Client: The target is a YkuS family protein from a Bacillota bacterium: MHQAKVAVDENLTPVRSLLEQVGYQVVPISELHSADCVVVTGGADNVMGMQTTHTKATIIATPGMTAEEVVALVEDRLR

The starting antibody Fv, numbered sequentially along each chain, is: VH: QVQLQESGPGLVEPSGTLSLTCAVSGGSISNTELWTWVRQTPGTGLEWIGEIFSRSYRNYNPSLKSRVTISVDKSKNQFSLKLSSVIAADTAAYYCARFDFDIWALAYWGQGTLVTVSS VL: DIQMTQSPSSLSASVGDRVSITCRASQNIDDDLNWYQQKPGKAPKLLINAASTLQSGVPSRVSGSGSGTDFTLTISSLQSEDFATYYCQQTLTPPLTFGQGTKVEIK

Predicted structure:
């Protein structure tokens, strides 16, 4: 059974909980190199939703987003 | 354009602490890249020391893990390396670098600084 | 740890030669393999990411191929500026290990 792996910043507890609830494998940020998607807290000067040229990981930065908005982006990126 | 520059003492006594700082210019230290230290010797070649990402993530080479600390000072736009209990084998050129998520590679490197552990 | 073994450790070549450098991973790393060039006294310079994606400003005579465990860097017609040491690096699993390097020297 393959399950998409999402590495999530430790301080994003609501996001981690919701991702698990909808069926993703949530892993600590220490596994970011092998994750399918990485979710982090973004700063004011970070690029939001930056598309990677690397085929295995997508960065989602979360400043001002609800957990539901973040999960929707993860679902969109991982379809 | 982002530039990285290492600084710190070039000579460290055995059993002391190697301490280096990487100044970042032309951009800000952000939590969407991995801020990285690498070292190089003729005997060991290039060796990844570790990386720092966000406030909670630090990942170190297991061979050095007990002696290494990497930290960020966002107010100074700098990140740093401390390597404790140094020995002669820690003599190397030390590089700071930025691992860019968009290409999954060490895209930017400092010029490197030689640190010698006197024996 | 994933070991990266480059072959050869060094080679001598003339301008215009085609050279190939291989890099073997001790386990599958998909396409998470980068190539760097380093000249004496300088930091490594990224040439190729994701096994085959050429970085901006890198001449088209440089190419990368492979996936899984076996990777090749090829310079199709060696130029004087290509005499350097080349390193591969895997980026799938920390520690992010490098190959031991391949020195390309003037014959």
């Amino acid at each position: 059974m393959h399950q998409a792996k999402v590495a999530v910043d430790e301080n994003l507890t609501p996001v981690r909980s919701l991702l698990e609830q909808v069926g993703y494998q949530v892993v600590p940020i220490s596994e970011l190199h092998s994750a399918d998607c990485v979710v982090v807290t973004g700063g004011a000067d970070n690029v939001m939703g930056m598309q990677t040229t690397h085929t295995k990981a997508t960065i989602i930065a979360t400043p001002g987003m609800t957990a539901e908005e973040v999960v929707a982006l993860v679902e969109d990126r991982l379809r | 354009q982002v530039q990285l520059q290492e600084s710190g003492p070039g000579l460290v006594e055995p059993s002391g602490t190697l301490s280096l700082t990487c100044a970042v210019s032309g951009g800000s230290i952000s939590n969407t890249e991995l801020w990285t230290w690498v070292r190089q010797t003729p005997g060991t070649g290039l060796e990844w020391i570790g990386e720092i990402f966000s406030r909670s993530y630090r990942n170190y080479n297991p061979s050095l893990k007990s002696r290494v600390t990497i930290s960020v000072d966002k107010s100074k736009n700098q990140f740093s390396l401390k390597l404790s209990s140094v020995i002669a084998a820690d003599t190397a050129a030390y590089y700071c670098a930025r691992f860019d998520f968009d290409i999954w590679a060490l895209a930017y490197w400092g010029q490197g600084t030689l640190v010698t552990v006197s024996s | 740890d994933i070991q990266m073994t480059q072959s050869p450790s060094s080679l001598s070549a003339s301008v215009g030669d085609r050279v190939s450098i291989t890099c073997r991973a001790s386990q599958n790393i998909d396409d998470d393999l980068n190539w760097y060039q380093q000249k004496p006294g300088k930091a490594p310079k990224l040439l190729i990411n994701a096994a085959s994606t050429l970085q901006s400003g890198v001449p088209s005579r440089v190419s990368g191929s492979g996936s899984g465990t076996d990777f090749t860097l090829t310079i199709s017609s060696l130029q004087s500026e290509d005499f350097a040491t080349y390193y591969c690096q895997q980026t799938l699993t920390p520690p992010l290990t490098f190959g031991q390097g391949t020195k390309v020297e003037i014959k």

Consultant: Every structure and every change in binding here is a prediction, not a measurement.

Client: What happens in the first step, with VL p.Ile29Val and p.Ala50Glu?

Consultant: The pair ranks better and becomes the reference. VL Ala50, in CDR-L2, has no steady target contact, whereas glutamate hydrogen-bonds to target Thr53 and Thr55 and packs against Thr53 and His54. The pose shifts, moving VH Phe101 from target Ile59 to Thr58. VL position 29 makes no steady contact either way, so the carboxylate is the likelier contributor, though the edits are not separated.

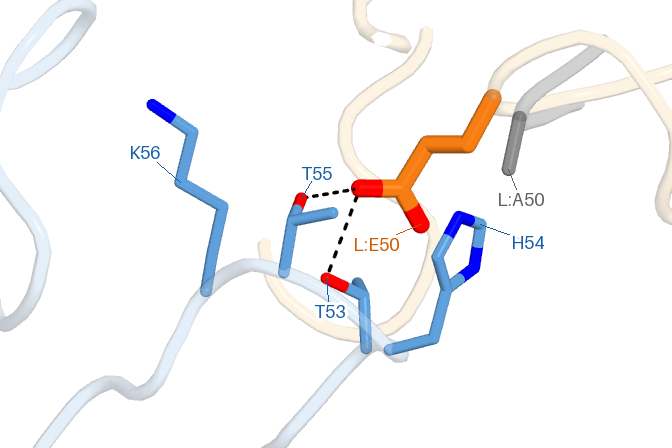
VL p.Ala50Glu beside target Thr53, His54, Thr55 and Lys56, with the old side chain gray, the new one orange and the target's residues blue. Here and below, any dashes link polar atoms that lie close in one sampled model; the discussion ignores those that don't recur across predictions.

Client: What about VL p.Pro94Thr, in CDR-L3?

Consultant: It is predicted to impair binding and is dropped. Both residues rest against target His33, and VH Ser56 even gains a hydrogen bond to target Asp9. The contacts do not explain the loss; proline's ring may help hold the loop in shape.

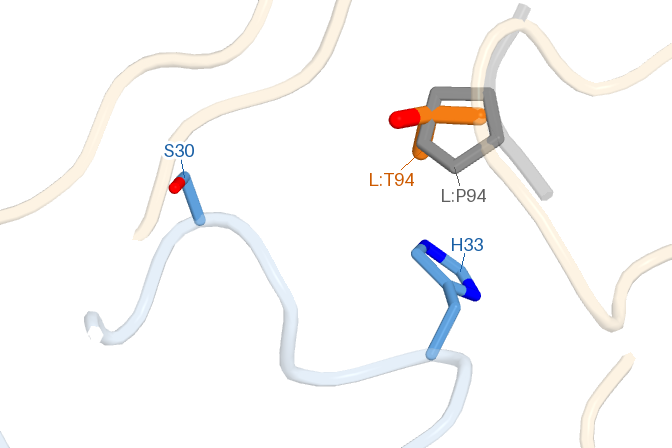
VL p.Pro94Thr with target Ser30 and His33.

Client: And VH p.Leu34Tyr, in CDR-H1?

Consultant: That ranks far worse, so leucine stays. It packs against target Leu32, while the tyrosine variant cannot be placed with confidence. A larger, rigid ring may not suit this snug aliphatic pairing.

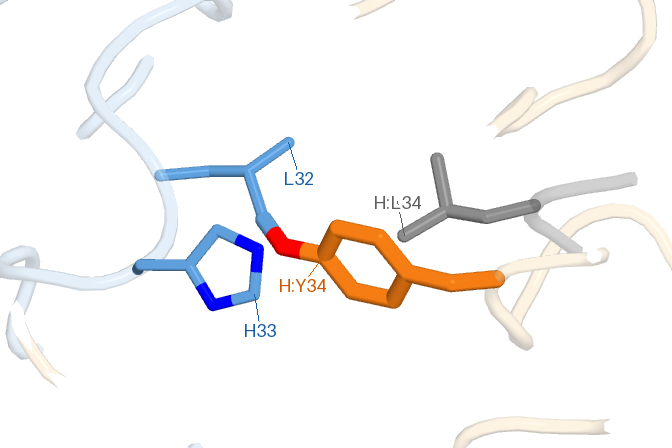
VH p.Leu34Tyr with target Leu32 and His33.

Client: How does VH p.Phe101Tyr fare, in CDR-H3?

Consultant: It is inferior by the score, and the reference stands. Phenylalanine lies against target Thr58. Tyrosine adds only a hydroxyl, but its complex is too uncertain to show what that group does.

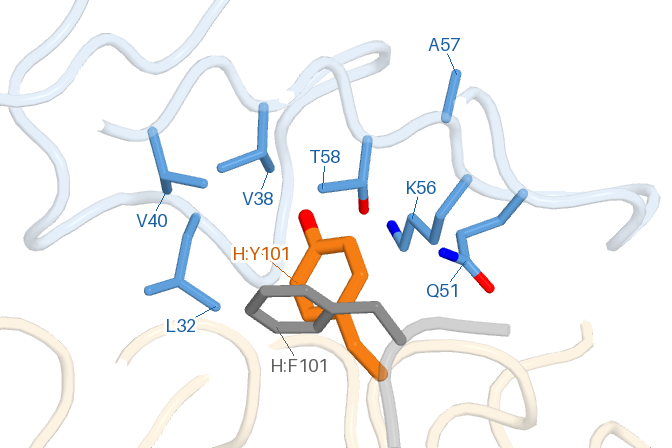
VH p.Phe101Tyr among target Leu32, Val38, Val40, Gln51, Lys56, Ala57 and Thr58.

Client: Suppose VH p.Asn31Arg, p.Thr32Asp and p.Asp102Glu come together with VL p.Leu96Ile?

Consultant: The set is computed to be unfavorable and is not kept. VH Asp32 retains threonine's hydrogen bond to target Asn46 but loses its packing on Asn46 and Ile60, and VH Arg31 gives up asparagine's faint contact with target Val40 and Thr41. In a shifted pose, VH Glu102 meets target Thr52 and bonds through backbone to His54, which VL Glu50 now also bonds. VL Ile96 stays on target His33. Charge beside hydrophobic Ile60 is a plausible cost, but four edits share the result.

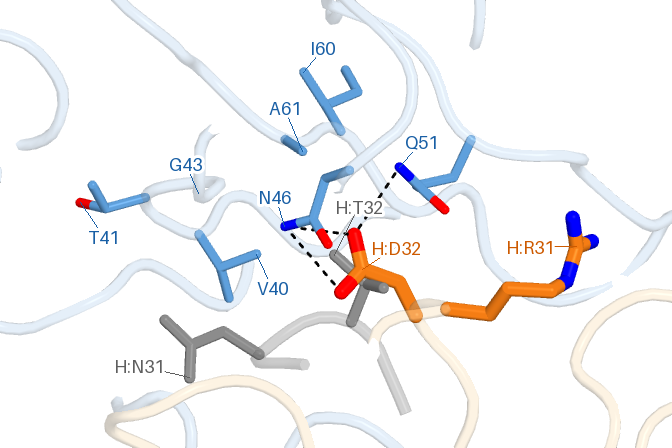
VH p.Thr32Asp and p.Asn31Arg near target Val40, Thr41, Gly43, Asn46, Gln51, Ile60 and Ala61.

Client: What if VH p.Phe101Tyr is paired with VL p.Glu50His?

Consultant: This ranks worse, and neither edit is carried forward. The pose shifts: VH Tyr101 spreads over target Val38, Lys56, Ala57 and Thr58, and VH Phe53 also reaches Val38. VL His50 holds on to target His54 and Thr55 but loses glutamate's bond and packing at Thr53. Tyrosine also ranks worse alone, so histidine's share is unclear.

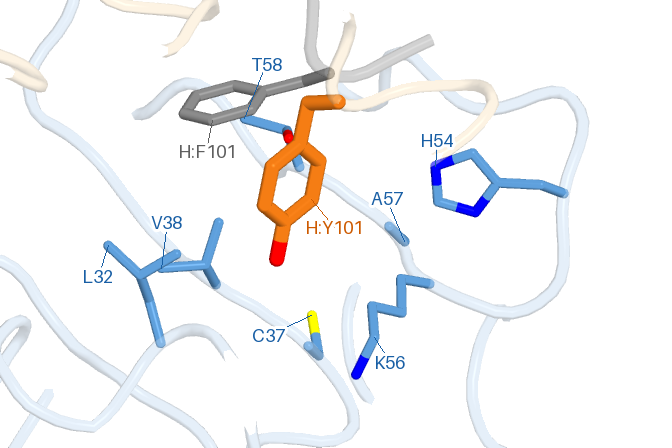
VH p.Phe101Tyr with target Leu32, Cys37, Val38, His54, Lys56, Ala57 and Thr58.

Client: How about VH p.Tyr57Val, in CDR-H2?

Consultant: The edit is predicted to be damaging, so tyrosine remains. Its ring covers target Ile29, Ser30 and Leu32; valine reaches only the first two, while VH Asn59 gains a hydrogen bond to the target's Ser30 backbone. The cost could come from reduced coverage or from valine's branching near the backbone, and the contacts do not settle which.

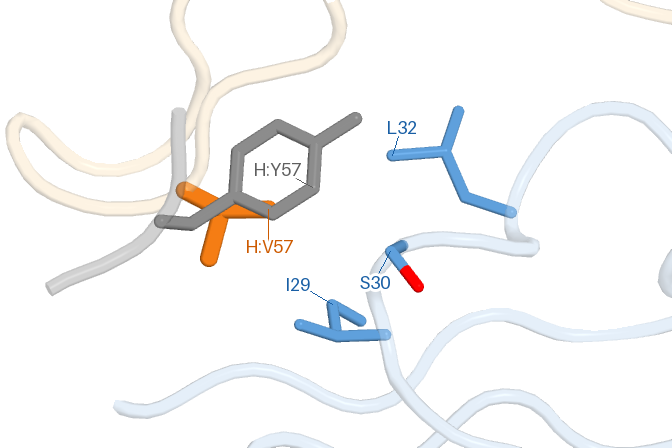
VH p.Tyr57Val beside target Ile29, Ser30 and Leu32.

Client: What do VH p.Glu33Gln and p.Ile103Val do?

Consultant: They are superior by the score and enter the reference. One removes a charge from CDR-H1, the other a carbon from CDR-H3. VH position 33 has no steady target contact before or after, and VH position 103 only grazes target Thr53 in both, so the contacts leave the gain unexplained.

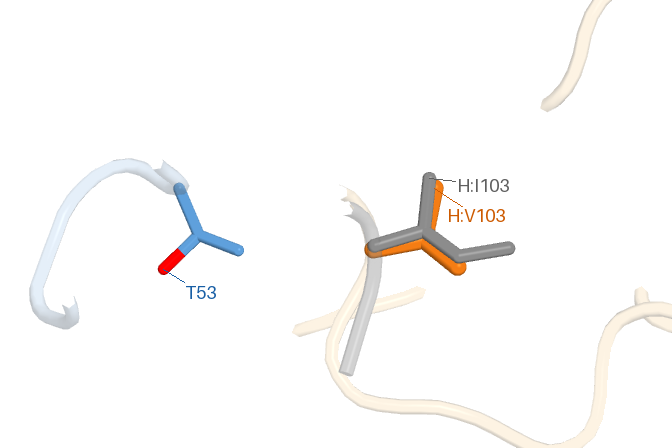
VH p.Ile103Val next to target Thr53.

Client: And VH p.Thr32Ile, in CDR-H1?

Consultant: It is predicted to improve binding by a large margin and is kept. Threonine in this reference packs only on target Ile60. Isoleucine packs on Val40, Asn46 and Ile60, and makes a backbone hydrogen bond with target Gln51. Nearby, VH Ser30 gains packing and a hydrogen bond at target Asp45, plus a backbone bond with Asn46. A larger nonpolar group probably fills the space by Val40 and Ile60 and seats the loop for those bonds.

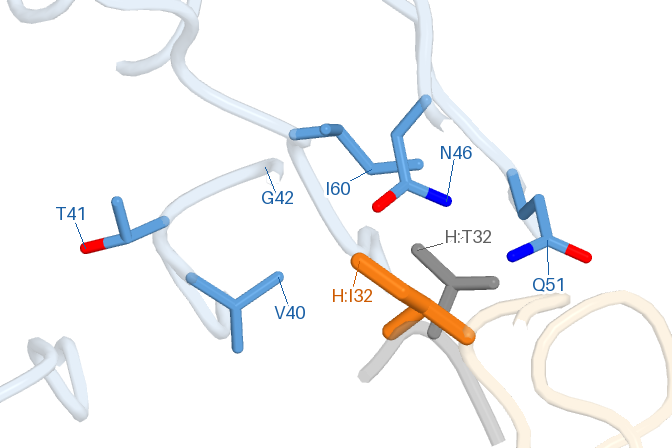
VH p.Thr32Ile among target Val40, Thr41, Gly42, Asn46, Gln51 and Ile60.

Client: What comes of VH p.Glu51Ser with p.Phe101Leu?

Consultant: The pair is computed to be strongly unfavorable and is discarded. In the reference, VH Glu51 of CDR-H2 hydrogen-bonds to and lies against target His33, while VH Phe101 packs on target Gln51 and Thr58. The variant has no reliable pose. Both replacements are smaller and might fall short of their partners, but neither can be singled out.

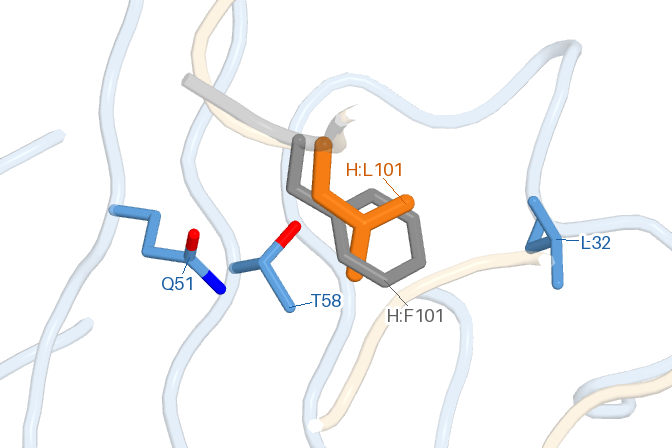
VH p.Phe101Leu with target Leu32, Gln51 and Thr58, the variant laid onto the earlier design's pose.

Client: What about VL p.Glu50Thr on its own?

Consultant: That ranks far worse, so glutamate stays. Threonine still touches target Thr53, but the hydrogen bonds to Thr53 and Thr55 disappear, as does the backbone bond between VH Ile32 and target Gln51. This single edit suggests that a long side chain accepting bonds from both target threonines helps steady the wider interface.

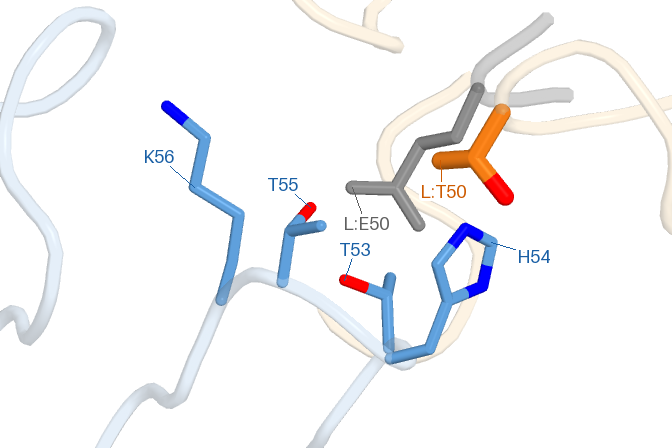
VL p.Glu50Thr beside target Thr53, His54, Thr55 and Lys56.

Client: How do VH p.Ser30Arg, p.Phe101Tyr and p.Trp104Phe fare alongside VL p.Thr91Ile?

Consultant: They are predicted to be severely damaging, and none is kept. VH Arg30 forms a salt bridge with target Asp45 but loses serine's backbone bond with Asn46. VH Tyr101 moves from target Gln51 and Thr58 to Val38 and Lys56. VH Phe104 keeps target His33 and Lys56 but lets go of Leu32, and VL Ile91 loses the backbone bond with His33.

The shifted pose brings VH Phe53 onto target Val38 but breaks three more links: VH Gln33 to target Gln51, VL Glu50 to target Thr53, and the salt bridge from VL Asp32 to target Lys56. One new charge pair apparently cannot offset such scattered losses.

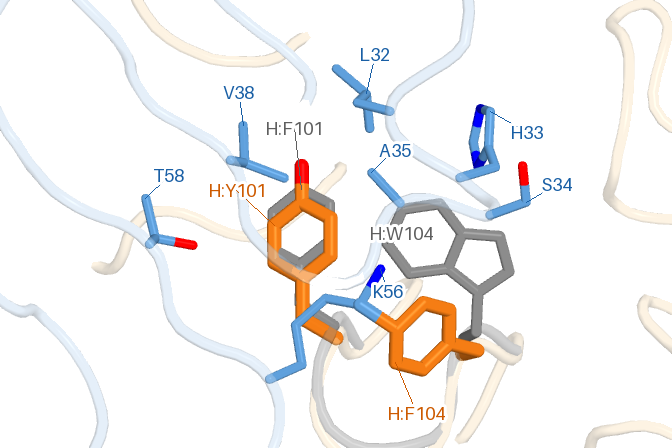
VH p.Phe101Tyr and p.Trp104Phe with target Leu32, His33, Ser34, Ala35, Val38, Lys56 and Thr58, the old binder laid onto the new pose.

Client: And VH p.Phe99Ser with p.Phe101Trp, both in CDR-H3?

Consultant: The combination is far inferior by the score, leaving the reference unchanged. VH Ser99 loses phenylalanine's packing on target His33. VH Trp101 keeps target Thr58 but trades Gln51 for Leu32, and VH Trp104 gains target Val38. Meanwhile VH Ser30 leaves target Asp45, and VH Ile32 loses its bond with target Gln51. Uncovering the histidine, adding bulk next to CDR-H1, or both could be responsible.

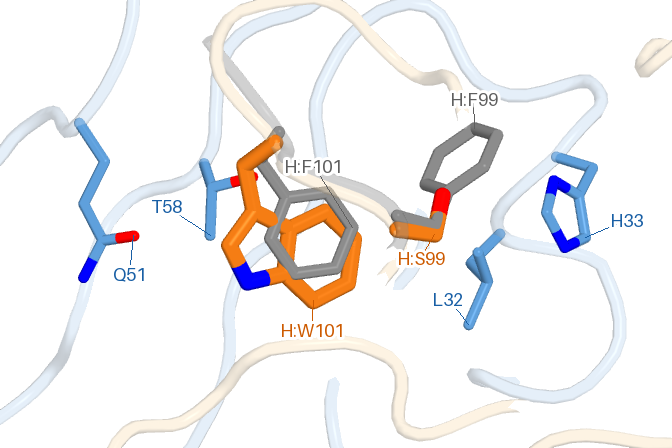
VH p.Phe101Trp and p.Phe99Ser with target Leu32, His33, Gln51 and Thr58.

Client: What happens with VH p.Phe53Leu, p.Arg55Gly and p.Ser56Thr plus VL p.Asp31Ile?

Consultant: The set is predicted to be advantageous and becomes the reference. In CDR-H2, VH Leu53 keeps target Val40 but gives up Ile29 and Leu32, while VH positions 55 and 56 make no steady contact before or after. In CDR-L1, VL Ile31 packs against target Thr55, which aspartate only brushes, and VL Glu50 adds a bond to the target's His54 backbone. A closer fit on that loop may outweigh the lost packing, though no edit is isolated.

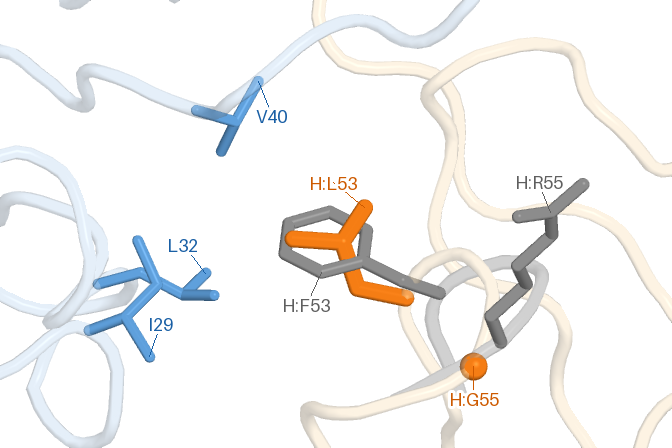
VH p.Phe53Leu and p.Arg55Gly near target Ile29, Leu32 and Val40.

Client: How does VH p.Tyr57Ala compare?

Consultant: It is predicted to be tolerated, ranking about level, and the reference keeps tyrosine. Alanine loses target Ser30 and Leu32 and only skims Ile29. However, VH Leu53 now packs on target Ile29, and VH Asn59 packs on target Ser30 and bonds to its backbone. Neighbors seem able to compensate here, so size alone is a poor explanation for valine's result in an earlier reference.

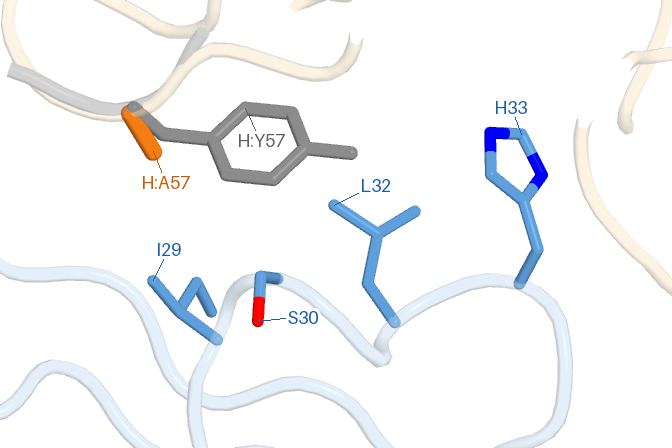
VH p.Tyr57Ala with target Ile29, Ser30, Leu32 and His33.

Client: What about VH p.Glu51Asp and p.Val103Pro with VL p.Glu50Asp and p.Leu96Ile?

Consultant: Together they rank far worse and are dropped. VH Asp51 still bonds to target His33 but no longer packs on it. VL Asp50 bonds only to target His54, losing Thr53 and Thr55. VH Pro103 still grazes target Thr53, and VL Ile96 stays on His33. VH Tyr57 leaves target Ser30 and Leu32 for Asp9 and Glu10, and VH Ile32 loses its bond with target Gln51. Both acids keep their charge, so reach may matter, although proline could also distort CDR-H3.

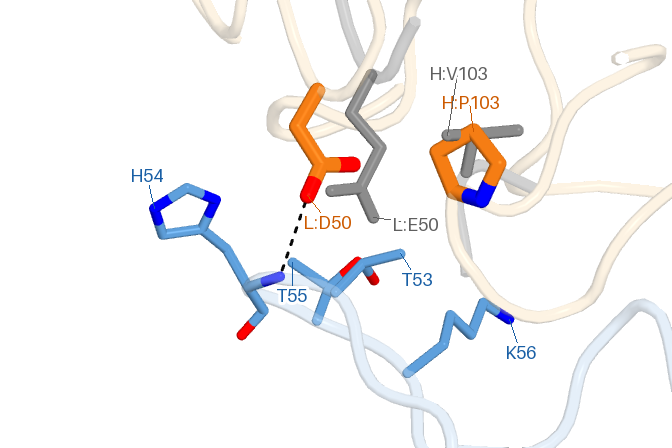
VL p.Glu50Asp and VH p.Val103Pro beside target Thr53, His54, Thr55 and Lys56.

Client: Which design is best overall?

Consultant: The reference from step 14, which ranks far better than the start and has a confidently predicted interface: VH: QVQLQESGPGLVEPSGTLSLTCAVSGGSISNIQLWTWVRQTPGTGLEWIGEILSGTYRNYNPSLKSRVTISVDKSKNQFSLKLSSVIAADTAAYYCARFDFDVWALAYWGQGTLVTVSS VL: DIQMTQSPSSLSASVGDRVSITCRASQNVDIDLNWYQQKPGKAPKLLINEASTLQSGVPSRVSGSGSGTDFTLTISSLQSEDFATYYCQQTLTPPLTFGQGTKVEIK

It carries VH p.Thr32Ile, p.Glu33Gln, p.Phe53Leu, p.Arg55Gly, p.Ser56Thr and p.Ile103Val, with VL p.Ile29Val, p.Asp31Ile and p.Ala50Glu.

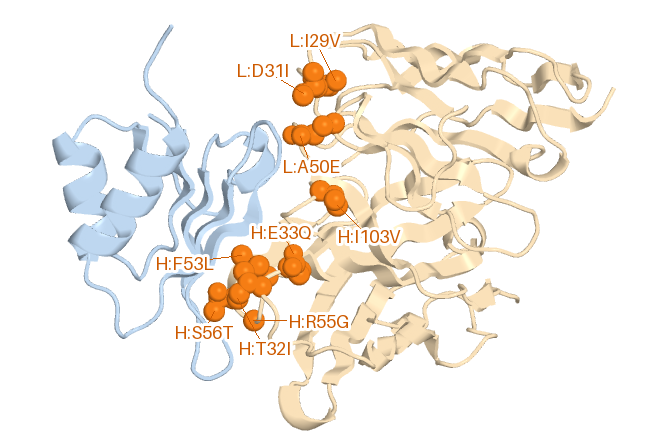
The whole final complex, with the target pale blue, the binder pale orange and side chains that differ from the start as orange spheres.

Client: What does this target want from a binder?

Consultant: The predictions favor three features, the best supported being two single positions. One is a branched nonpolar side chain, VH Ile32, against target Val40 and Ile60, with VH Ser30 and Gln33 bonding to target Asn46 and Gln51. Another is a long carboxylate, VL Glu50, reaching target Thr53 and Thr55, flanked by VL Ile31 on Thr55 and VL Asp32 paired with target Lys56.

The third is close enclosure of target Leu32 and His33. VH Leu34 and Trp104 cover the leucine, while VH Glu51 and the VL Thr91 backbone bond to the histidine, surrounded by VH Phe99 and Trp104 and VL Pro94 and Leu96. At VH position 101, no variant with tyrosine, leucine or tryptophan matches phenylalanine, though only tyrosine is tried alone.

The predictions argue against shortening VL Glu50, or placing tyrosine at VH 34, valine at VH 57 or threonine at VL 94. Less certainly, since these edits come in groups, they disfavor charge at VH 32 and smaller side chains around target His33.